# Side-chain swaps in a nanobody against an Arm DNA-binding domain

A surface crowded with lysine and arginine poses a chemical problem: a binder must accommodate their charges while finding enough nonpolar surface to bury. This site, on an Arm DNA-binding domain-containing protein from Alphaproteobacteria, set strongly basic strands beside helices bearing hydrophobic side chains.

Target: MPNYHLTKSKIDRIKATEKEVVYWDEALSGFGLRVKPSGVKSFVIQYRNRQTGRSKRKTLGRYGPTLSLNEAREMARGLLADVLRGADPVAEARSIRQSANMSDLAEQYLSEHA

Starting nanobody: QVQLAESGGGLVQPGGSLRLSCSASGGIDDLDEAGWYRQAPGKQRELVASISGIIRPSTNYADSVKGRFTISRDNVEKRVYLEMNNLKPEDTAVYYCNADDNGDKYWGQGTQVTVSS

Predicted complex (target, then binder):
Amino acid sequence: MPNYHLTKSKIDRIKATEKEVVYWDEALSGFGLRVKPSGVKSFVIQYRNRQTGRSKRKTLGRYGPTLSLNEAREMARGLLADVLRGADPVAEARSIRQSANMSDLAEQYLSEHA
Amino acid sequence: QVQLAESGGGLVQPGGSLRLSCSASGGIDDLDEAGWYRQAPGKQRELVASISGIIRPSTNYADSVKGRFTISRDNVEKRVYLEMNNLKPEDTAVYYCNADDNGDKYWGQGTQVTVSS
């Protein structure tokens, strides 16, 4: 897959194509930007689960006012570092969000009415 | 093998409400991307609503349904919902659930929604 020097200005200029494309970040291995044919841009991480050996790809969030490139890269850096220590960053994130279920509803409301 | 199943469709009068549900089974890991699409006879399938991201979730709606439809997701039960209020005849279509997991895309078989007096 092509590695890409991800910057805000380059992300804003990327155009959708007929198929979904992931642009992998040169600065942080396993971090990338997924661009769907619809034009929706989302940040992803990809890693190998050390216990199972299987590759995982997870969507962190949509690029936009609520999630910047810099914020997403720092989020990804922390999650991917946990993988190197043998943790499952998605399982840990899911556990935290289960205890914060009310926060998810509030965020959805704000995103629809901001 | 992941499977998506929609339910909650039916016949409703204009101004009415329906709640669609989509259940994911067969070992799905997460509902990273989930959404509802619809297709009326003779038309192309179009996005109705989507929810994206497991860490920083966000939603997107077609202009024609904003303020009337609400998408939500249950990450524990692996379900996606579409609450449809103030239904109009132009909302008549087959509604399809869609989801992504680990880069793989899945579709349900669809549920019919008919808005007619």
């Amino acid at each position: 897959m092509p590695n890409y020097h991800l910057t805000k200005s380059k992300i804003d200029r990327i155009k959708a194509t007929e198929k979904e494309v992931v642009y992998w970040d040169e600065a942080l291995s396993g971090f990338g930007l997924r661009v769907k044919p619809s034009g929706v841009k989302s940040f992803v991480i990809q890693y190998r689960n050390r216990q199972t050996g299987r590759s995982k790809r997870k969507t962190l969030g949509r690029y936009g006012p609520t999630l910047s490139l810099n914020e997403a890269r720092e989020m990804a850096r922390g999650l991917l570092a946990d993988v190197l220590r043998g943790a499952d960053p998605v399982a840990e994130a899911r556990s935290i969000r289960q205890s914060a279920n009310m926060s998810d509803l509030a965020e959805q409301y704000l995103s629809e009415h901001a | 093998q992941v499977q998506l199943a929609e339910s909650g469709g039916g016949l409703v009068q204009p101004g009415g409400s329906l709640r669609l549900s989509c259940s994911a089974s067969g070992g799905i890991d997460d509902l990273d991307e989930a959404g509802w699409y619809r297709q009326a006879p003779g038309k192309q399938r179009e996005l109705v609503a989507s929810i994206s991201g497991i860490i920083r979730p966000s939603t997107n709606y077609a202009d024609s349904v904003k303020g009337r439809f609400t998408i939500s997701r249950d990450n524990v039960e692996k379900r996606v919902y579409l609450e449809m209020n103030n239904l109009k005849p132009e909302d008549t279509a087959v509604y399809y659930c869609n989801a992504d997991d680990n880069g793989d895309k899945y579709w349900g078989q669809g549920t019919q929604v008919t808005v007619s007096s």

All structures were predicted, and every change in binding came from a computational assessment of them, not from measurement. Residues are numbered sequentially along each chain, not by an antibody scheme. Each step was made from, and compared with, the best design so far, called the reference.

## Step 1: L31V and N102M

The predicted change in binding for L31V with N102M was an increase. In CDR3, Asn102 had hydrogen-bonded to target Lys58 and the backbone of Arg57, whereas methionine lay against Lys56 and Arg57, whose long carbon stems can suit a flexible nonpolar partner. Position 31 in CDR1 made no persistent contact either way, but neither swap could be credited alone. Both entered the reference.

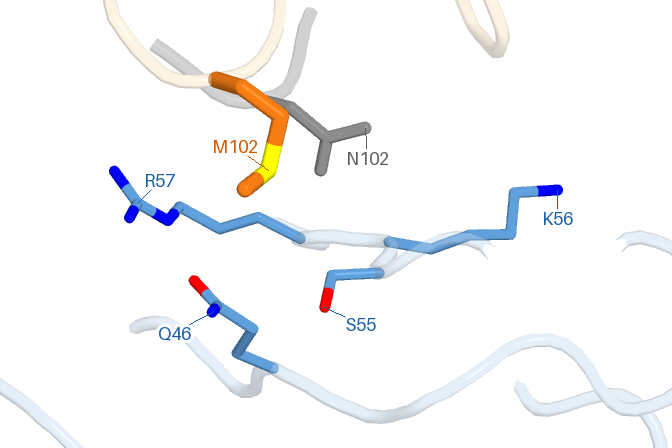
N102M near target Gln46, Ser55, Lys56 and Arg57, with the old binder laid onto the new pose, the old side chain gray, the new one orange and target residues blue. These views use one predicted model apiece and draw its polar contacts as dashes; the text goes by what most predictions agree on, which may be fewer bonds.

## Step 2: P57I

P57I raised the modelled affinity. This CDR2 position rested against target Arg97 before and after, while binder Ser58 gained contact with target Arg62. Removing proline's backbone constraint may have let the loop settle more comfortably. The swap was carried forward.

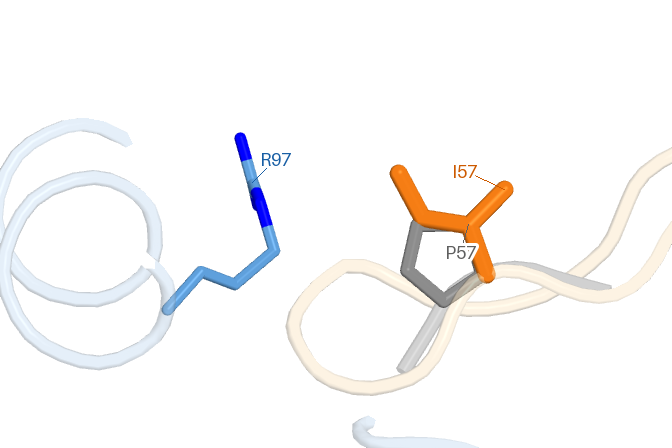
P57I beside target Arg97.

## Step 3: I55S

Introduced into the reference, I55S greatly impaired predicted binding. Ile55 in CDR2 had nestled against target Leu60, Met75 and Ala93 and shared a backbone hydrogen bond with Leu60. Serine kept only the Met75 contact, and the binder shifted. A small hydroxyl side chain probably covered this hydrophobic patch poorly, and Ile55 stayed.

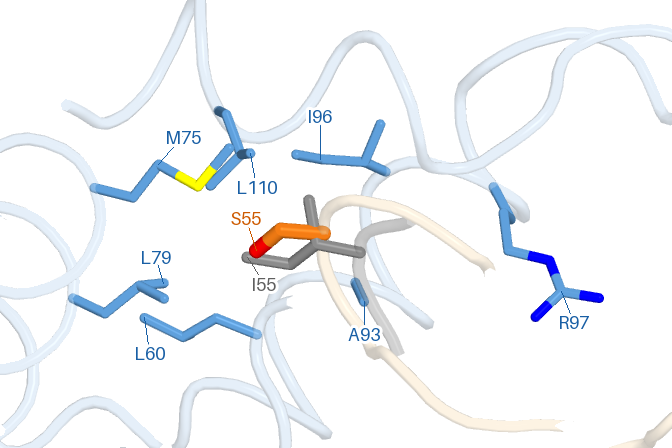
I55S among target residues including Leu60, Met75, Leu79 and Ala93.

## Step 4: K105S

What K105S produced in the model was essentially unaltered binding. Neither lysine nor serine at this CDR3 position held a lasting contact with the target, so there was apparently little to lose or gain. The reference stood.

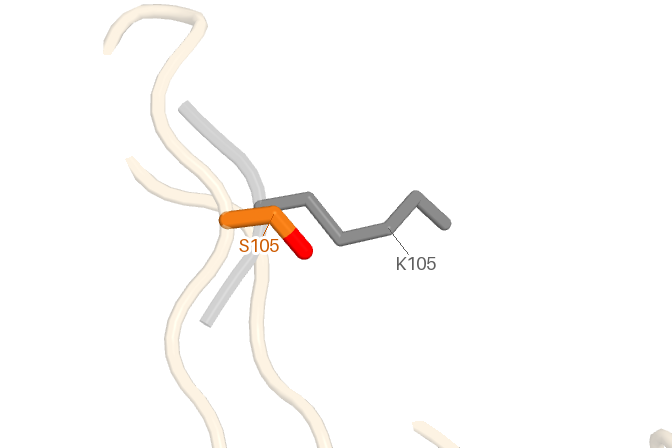
K105S, with no target residue close enough to be drawn.

## Step 5: R56G

R56G was predicted to weaken the complex. Arg56 in CDR2 had hydrogen-bonded to the backbone of target Thr66 and leaned on Thr66 and Leu67. Glycine preserved only the main-chain bond to target Leu60, and the pose moved. The long side chain seemed to tether CDR2 to this target loop, and it was retained.

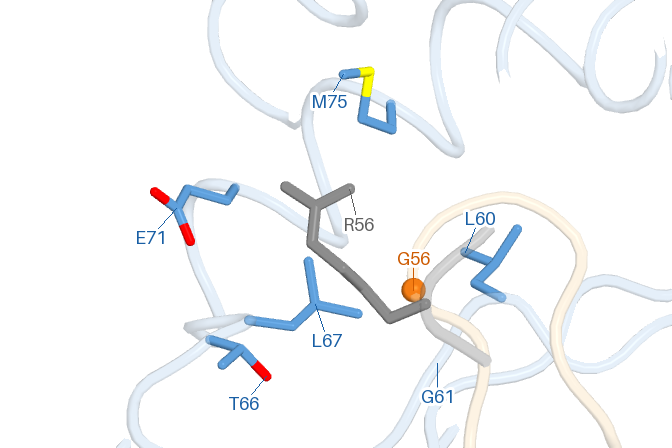
R56G with target Leu60, Thr66, Leu67 and Glu71.

## Step 6: M102Y

M102Y appeared to leave computed affinity far lower. Met102 had lain along target Arg57, but the tyrosine variant could not be placed reliably, so its contacts were unknown. A rigid ring may not have fitted where methionine could bend. The swap was dropped.

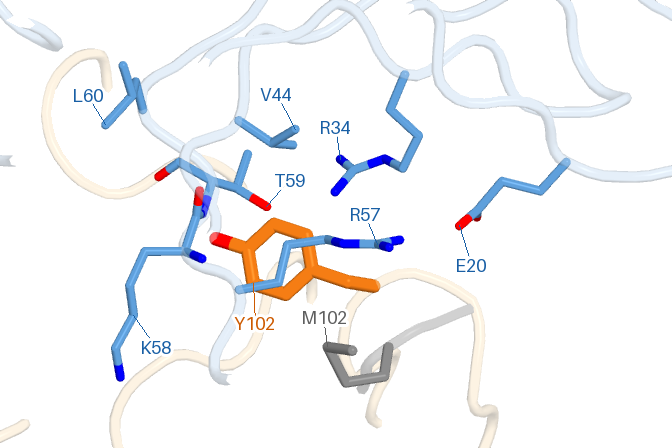
M102Y laid onto the earlier design's pose, near target Arg34, Val44 and Arg57.

## Step 7: I55V

For I55V, the predicted change in binding was negligible. Valine kept the backbone bond to target Leu60 and the contacts with Leu60, Met75 and Ala93, and also reached Ile96. Set beside the serine result, this suggested that branched, nonpolar character mattered more than exact size. The reference kept isoleucine.

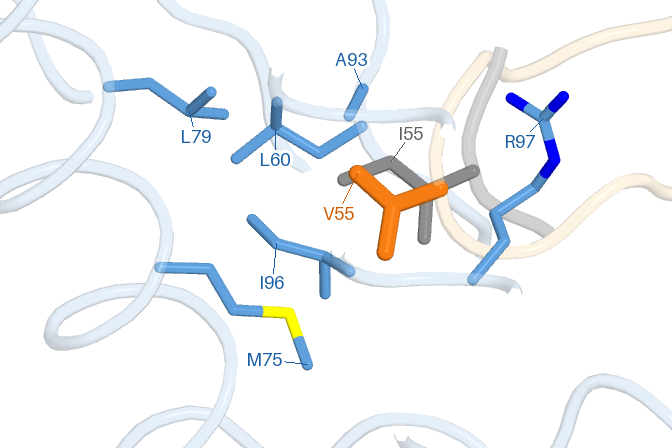
I55V among target Leu60, Met75, Ala93 and Ile96.

## Step 8: G27D and D29L

Together, G27D and D29L kept modelled affinity about the same. In CDR1, Gly27 had grazed target Arg54, and Asp29 had brushed the strand around target Lys56. Afterwards Asp27 only skimmed Lys56 and Leu29 had no consistent partner, although binder Asp30 gained a salt bridge to Lys56. The loop's net charge was conserved, which may have mattered more than its placement. Neither swap was kept.

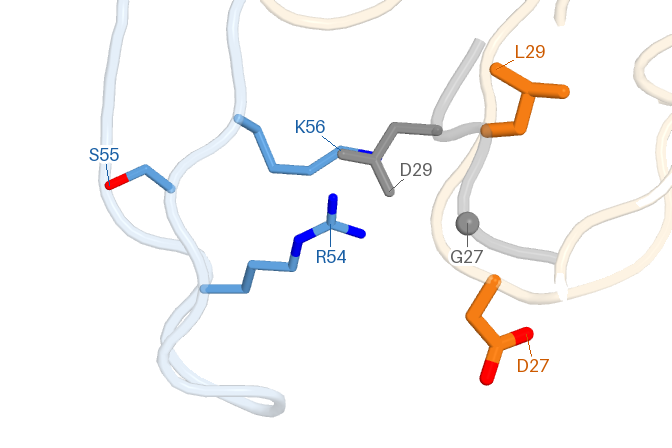
G27D and D29L near target Arg54, Ser55 and Lys56.

## Step 9: S52A and M102N

Made in the reference, S52A and M102N impaired predicted binding. Ser52 in CDR2 had made glancing contact with target Ser42, Thr59 and Arg62, while alanine held no steady contact. Asn102 regained its hydrogen bond to the backbone of target Arg57 and touched Lys56. The result was consistent with a preference for methionine, but losing the serine hydroxyl could also have contributed. Both swaps were discarded.

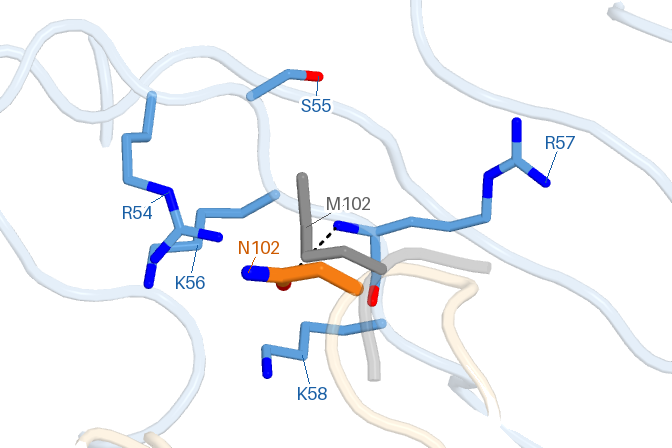
M102N beside target Arg54 through Lys58, with the old binder laid onto the new pose.

## Step 10: S58G

What came of S58G was much weaker computed binding. Ser58 in CDR2 had rested on target Arg62, and the variant gave no dependable pose. Glycine removed that side chain and may also have loosened the backbone next to the loop's contacting residues. Serine stayed.

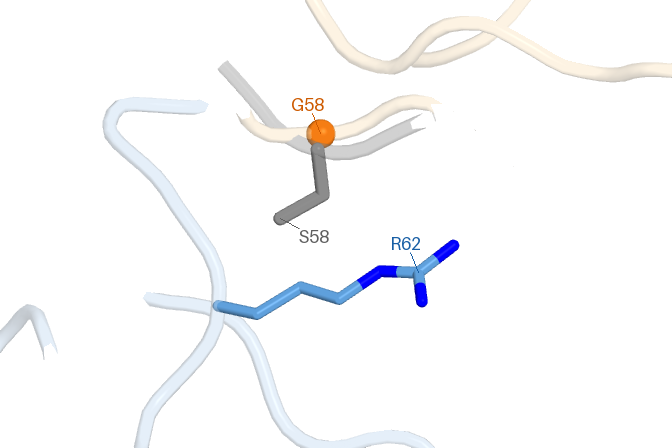
S58G laid onto the earlier design's pose, beside target Arg62.

## Step 11: M102F

M102F was expected, from the model, to weaken the complex greatly. No trustworthy pose showed what replaced methionine's contact with target Arg57. Because phenylalanine fared like tyrosine, the aromatic ring was a likelier cause than tyrosine's hydroxyl. The reference was unchanged.

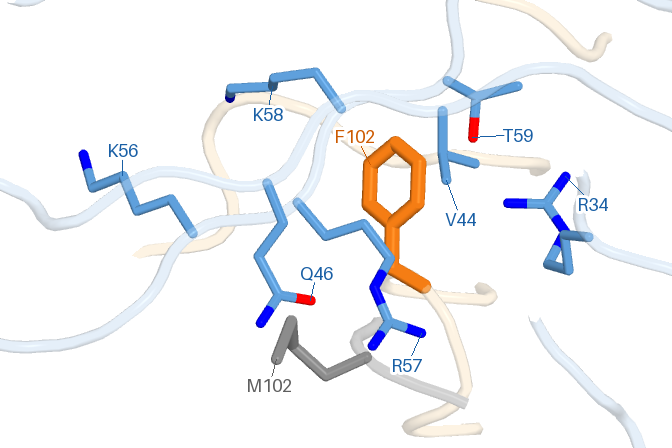
M102F laid onto the earlier design's pose, near target Gln46, Lys56 and Arg57.

## Step 12: G53D

G53D seemed to leave predicted affinity much lower. Gly53 in CDR2 had sat just within reach of target Thr59, Leu60 and Gly61, and the variant's placement was uncertain. There may have been no room for a carboxylate, or the loop may have needed a backbone shape that favors glycine. The swap was set aside.

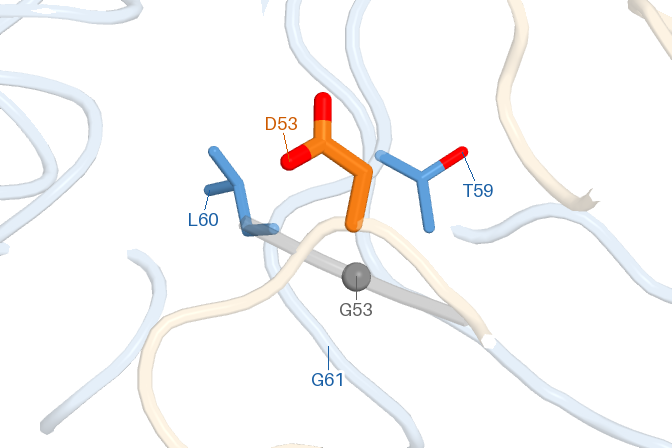
G53D laid onto the earlier design's pose, beside target Thr59, Leu60 and Gly61.

## Step 13: D29N

The computed change in binding for D29N was a decrease. Asp29 had only lightly touched target Arg54, Ser55, Lys56 and Lys58, while asparagine settled against Lys56. As the two side chains are similar in shape, lost attraction to the basic strand was a plausible cause. That also fitted Step 8, where Asp27 replaced the charge removed from position 29. Aspartate was retained.

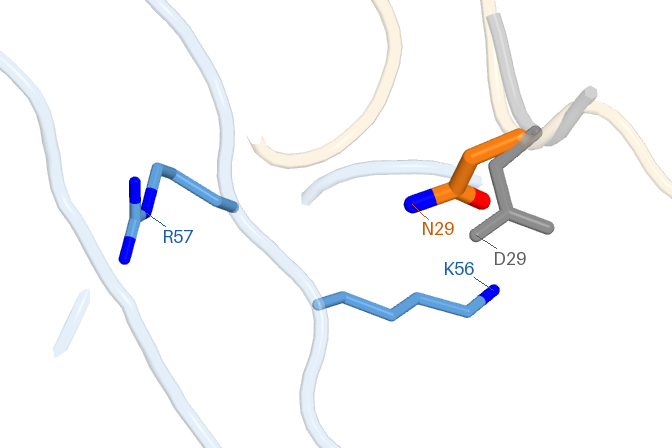
D29N near target Lys56 and Arg57, with the old binder laid onto the new pose.

## Step 14: D32K

D32K sharply lowered modelled affinity. Asp32 in CDR1 had hydrogen-bonded to the backbone of target Thr59, and the lysine variant found no convincing pose. Reversing the charge probably brought repulsion from target Arg57 and Lys58. The reference stood.

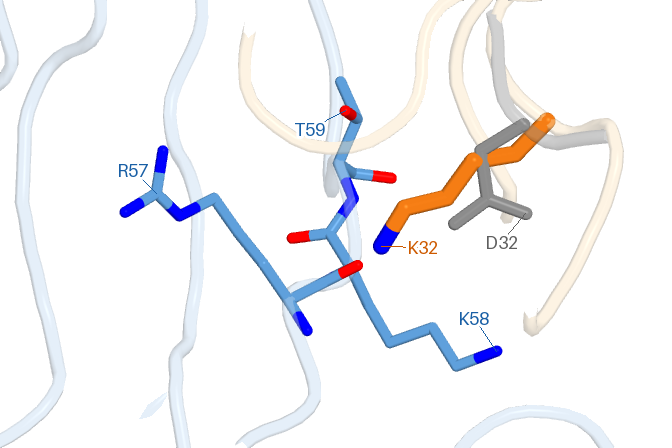
D32K laid onto the earlier design's pose, near target Arg57, Lys58 and Thr59.

## Step 15: A34I

Introduced into the reference, A34I improved predicted binding. Neither residue at this CDR1 position held a target contact, so direct interactions did not explain the gain. Nearby, binder Asp29 and Asp30 gained backbone hydrogen bonds to target Lys58 and Lys56, respectively, while binder Glu33 lost its salt bridge to target Arg34. The larger side chain may have repositioned CDR1 from within. This design became the reference.

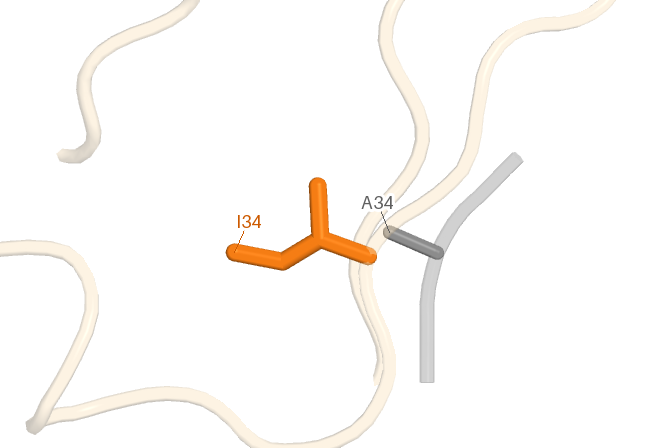
A34I, with no target residue near enough to be drawn.

## Step 16: D32E

What D32E produced was weaker predicted binding. In the new reference, Asp32 had formed a salt bridge with target Arg34 and hydrogen-bonded to both the backbone and side chain of Thr59. Glutamate paired with target Arg34 and Arg57, but bonded to Thr59 only through its own backbone and came close to target Glu20. The extra methylene seemed to trade a precise fit for like-charge repulsion, despite the added salt bridge. Asp32 stayed.

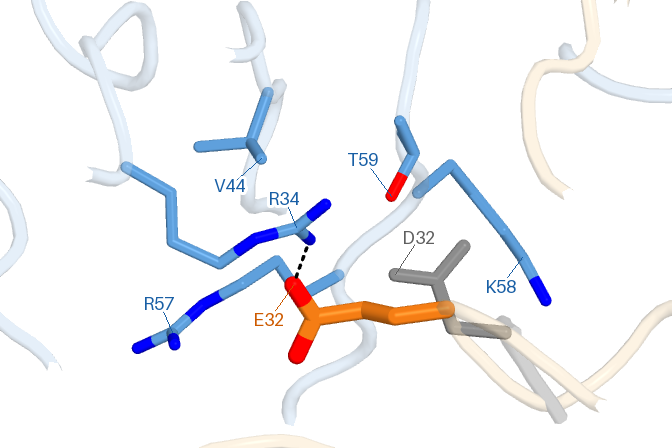
D32E among target Arg34, Val44, Arg57, Lys58 and Thr59.

## The design with L31V, A34I, P57I and N102M

The best design overall came from Step 15. It was predicted to bind far better than the starting nanobody, and its interface was modelled with confidence.

Final nanobody: QVQLAESGGGLVQPGGSLRLSCSASGGIDDVDEIGWYRQAPGKQRELVASISGIIRISTNYADSVKGRFTISRDNVEKRVYLEMNNLKPEDTAVYYCNADDMGDKYWGQGTQVTVSS

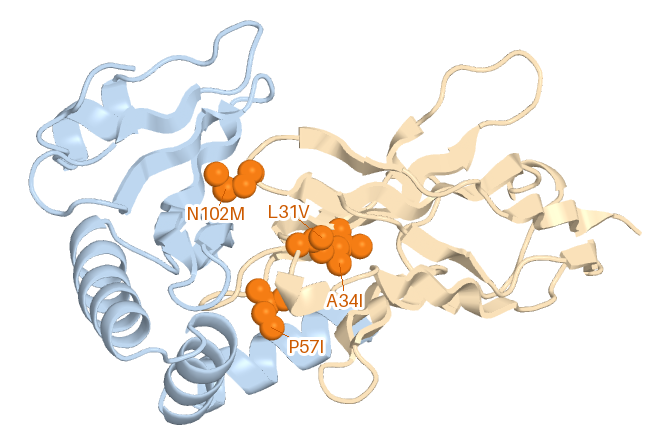
The whole final complex, with the target pale blue, the binder pale orange and the side chains that differ from the start as orange spheres.

## What this target wanted from a binder

Along the basic strands, the predictions favored acidic side chains, particularly a short aspartate at binder position 32 and negative charge at or near 29. Binder Asp30, Glu33 and Asp101 also formed salt bridges in the final model, though none was varied. At binder position 102, flexible methionine against target Lys56 and Arg57 featured in the best designs.

In CDR2, the predictions favored isoleucine or valine at 55 for the patch around target Leu60, Met75 and Ala93, with binder Ile54 through Arg56 pairing their backbone with the target strand. They also preferred binder Gly53, the long reach of Arg56, isoleucine over proline at 57, and Ser58. Away from direct contact, isoleucine was preferred to alanine at binder position 34.

The swaps to avoid, by these predictions, were aromatic rings at binder position 102, serine at 55, glycine at 56 or 58, asparagine at 29, and a longer or positive side chain at 32. Even against this basic target, added negative charge was not welcome everywhere, as aspartate at 53 showed.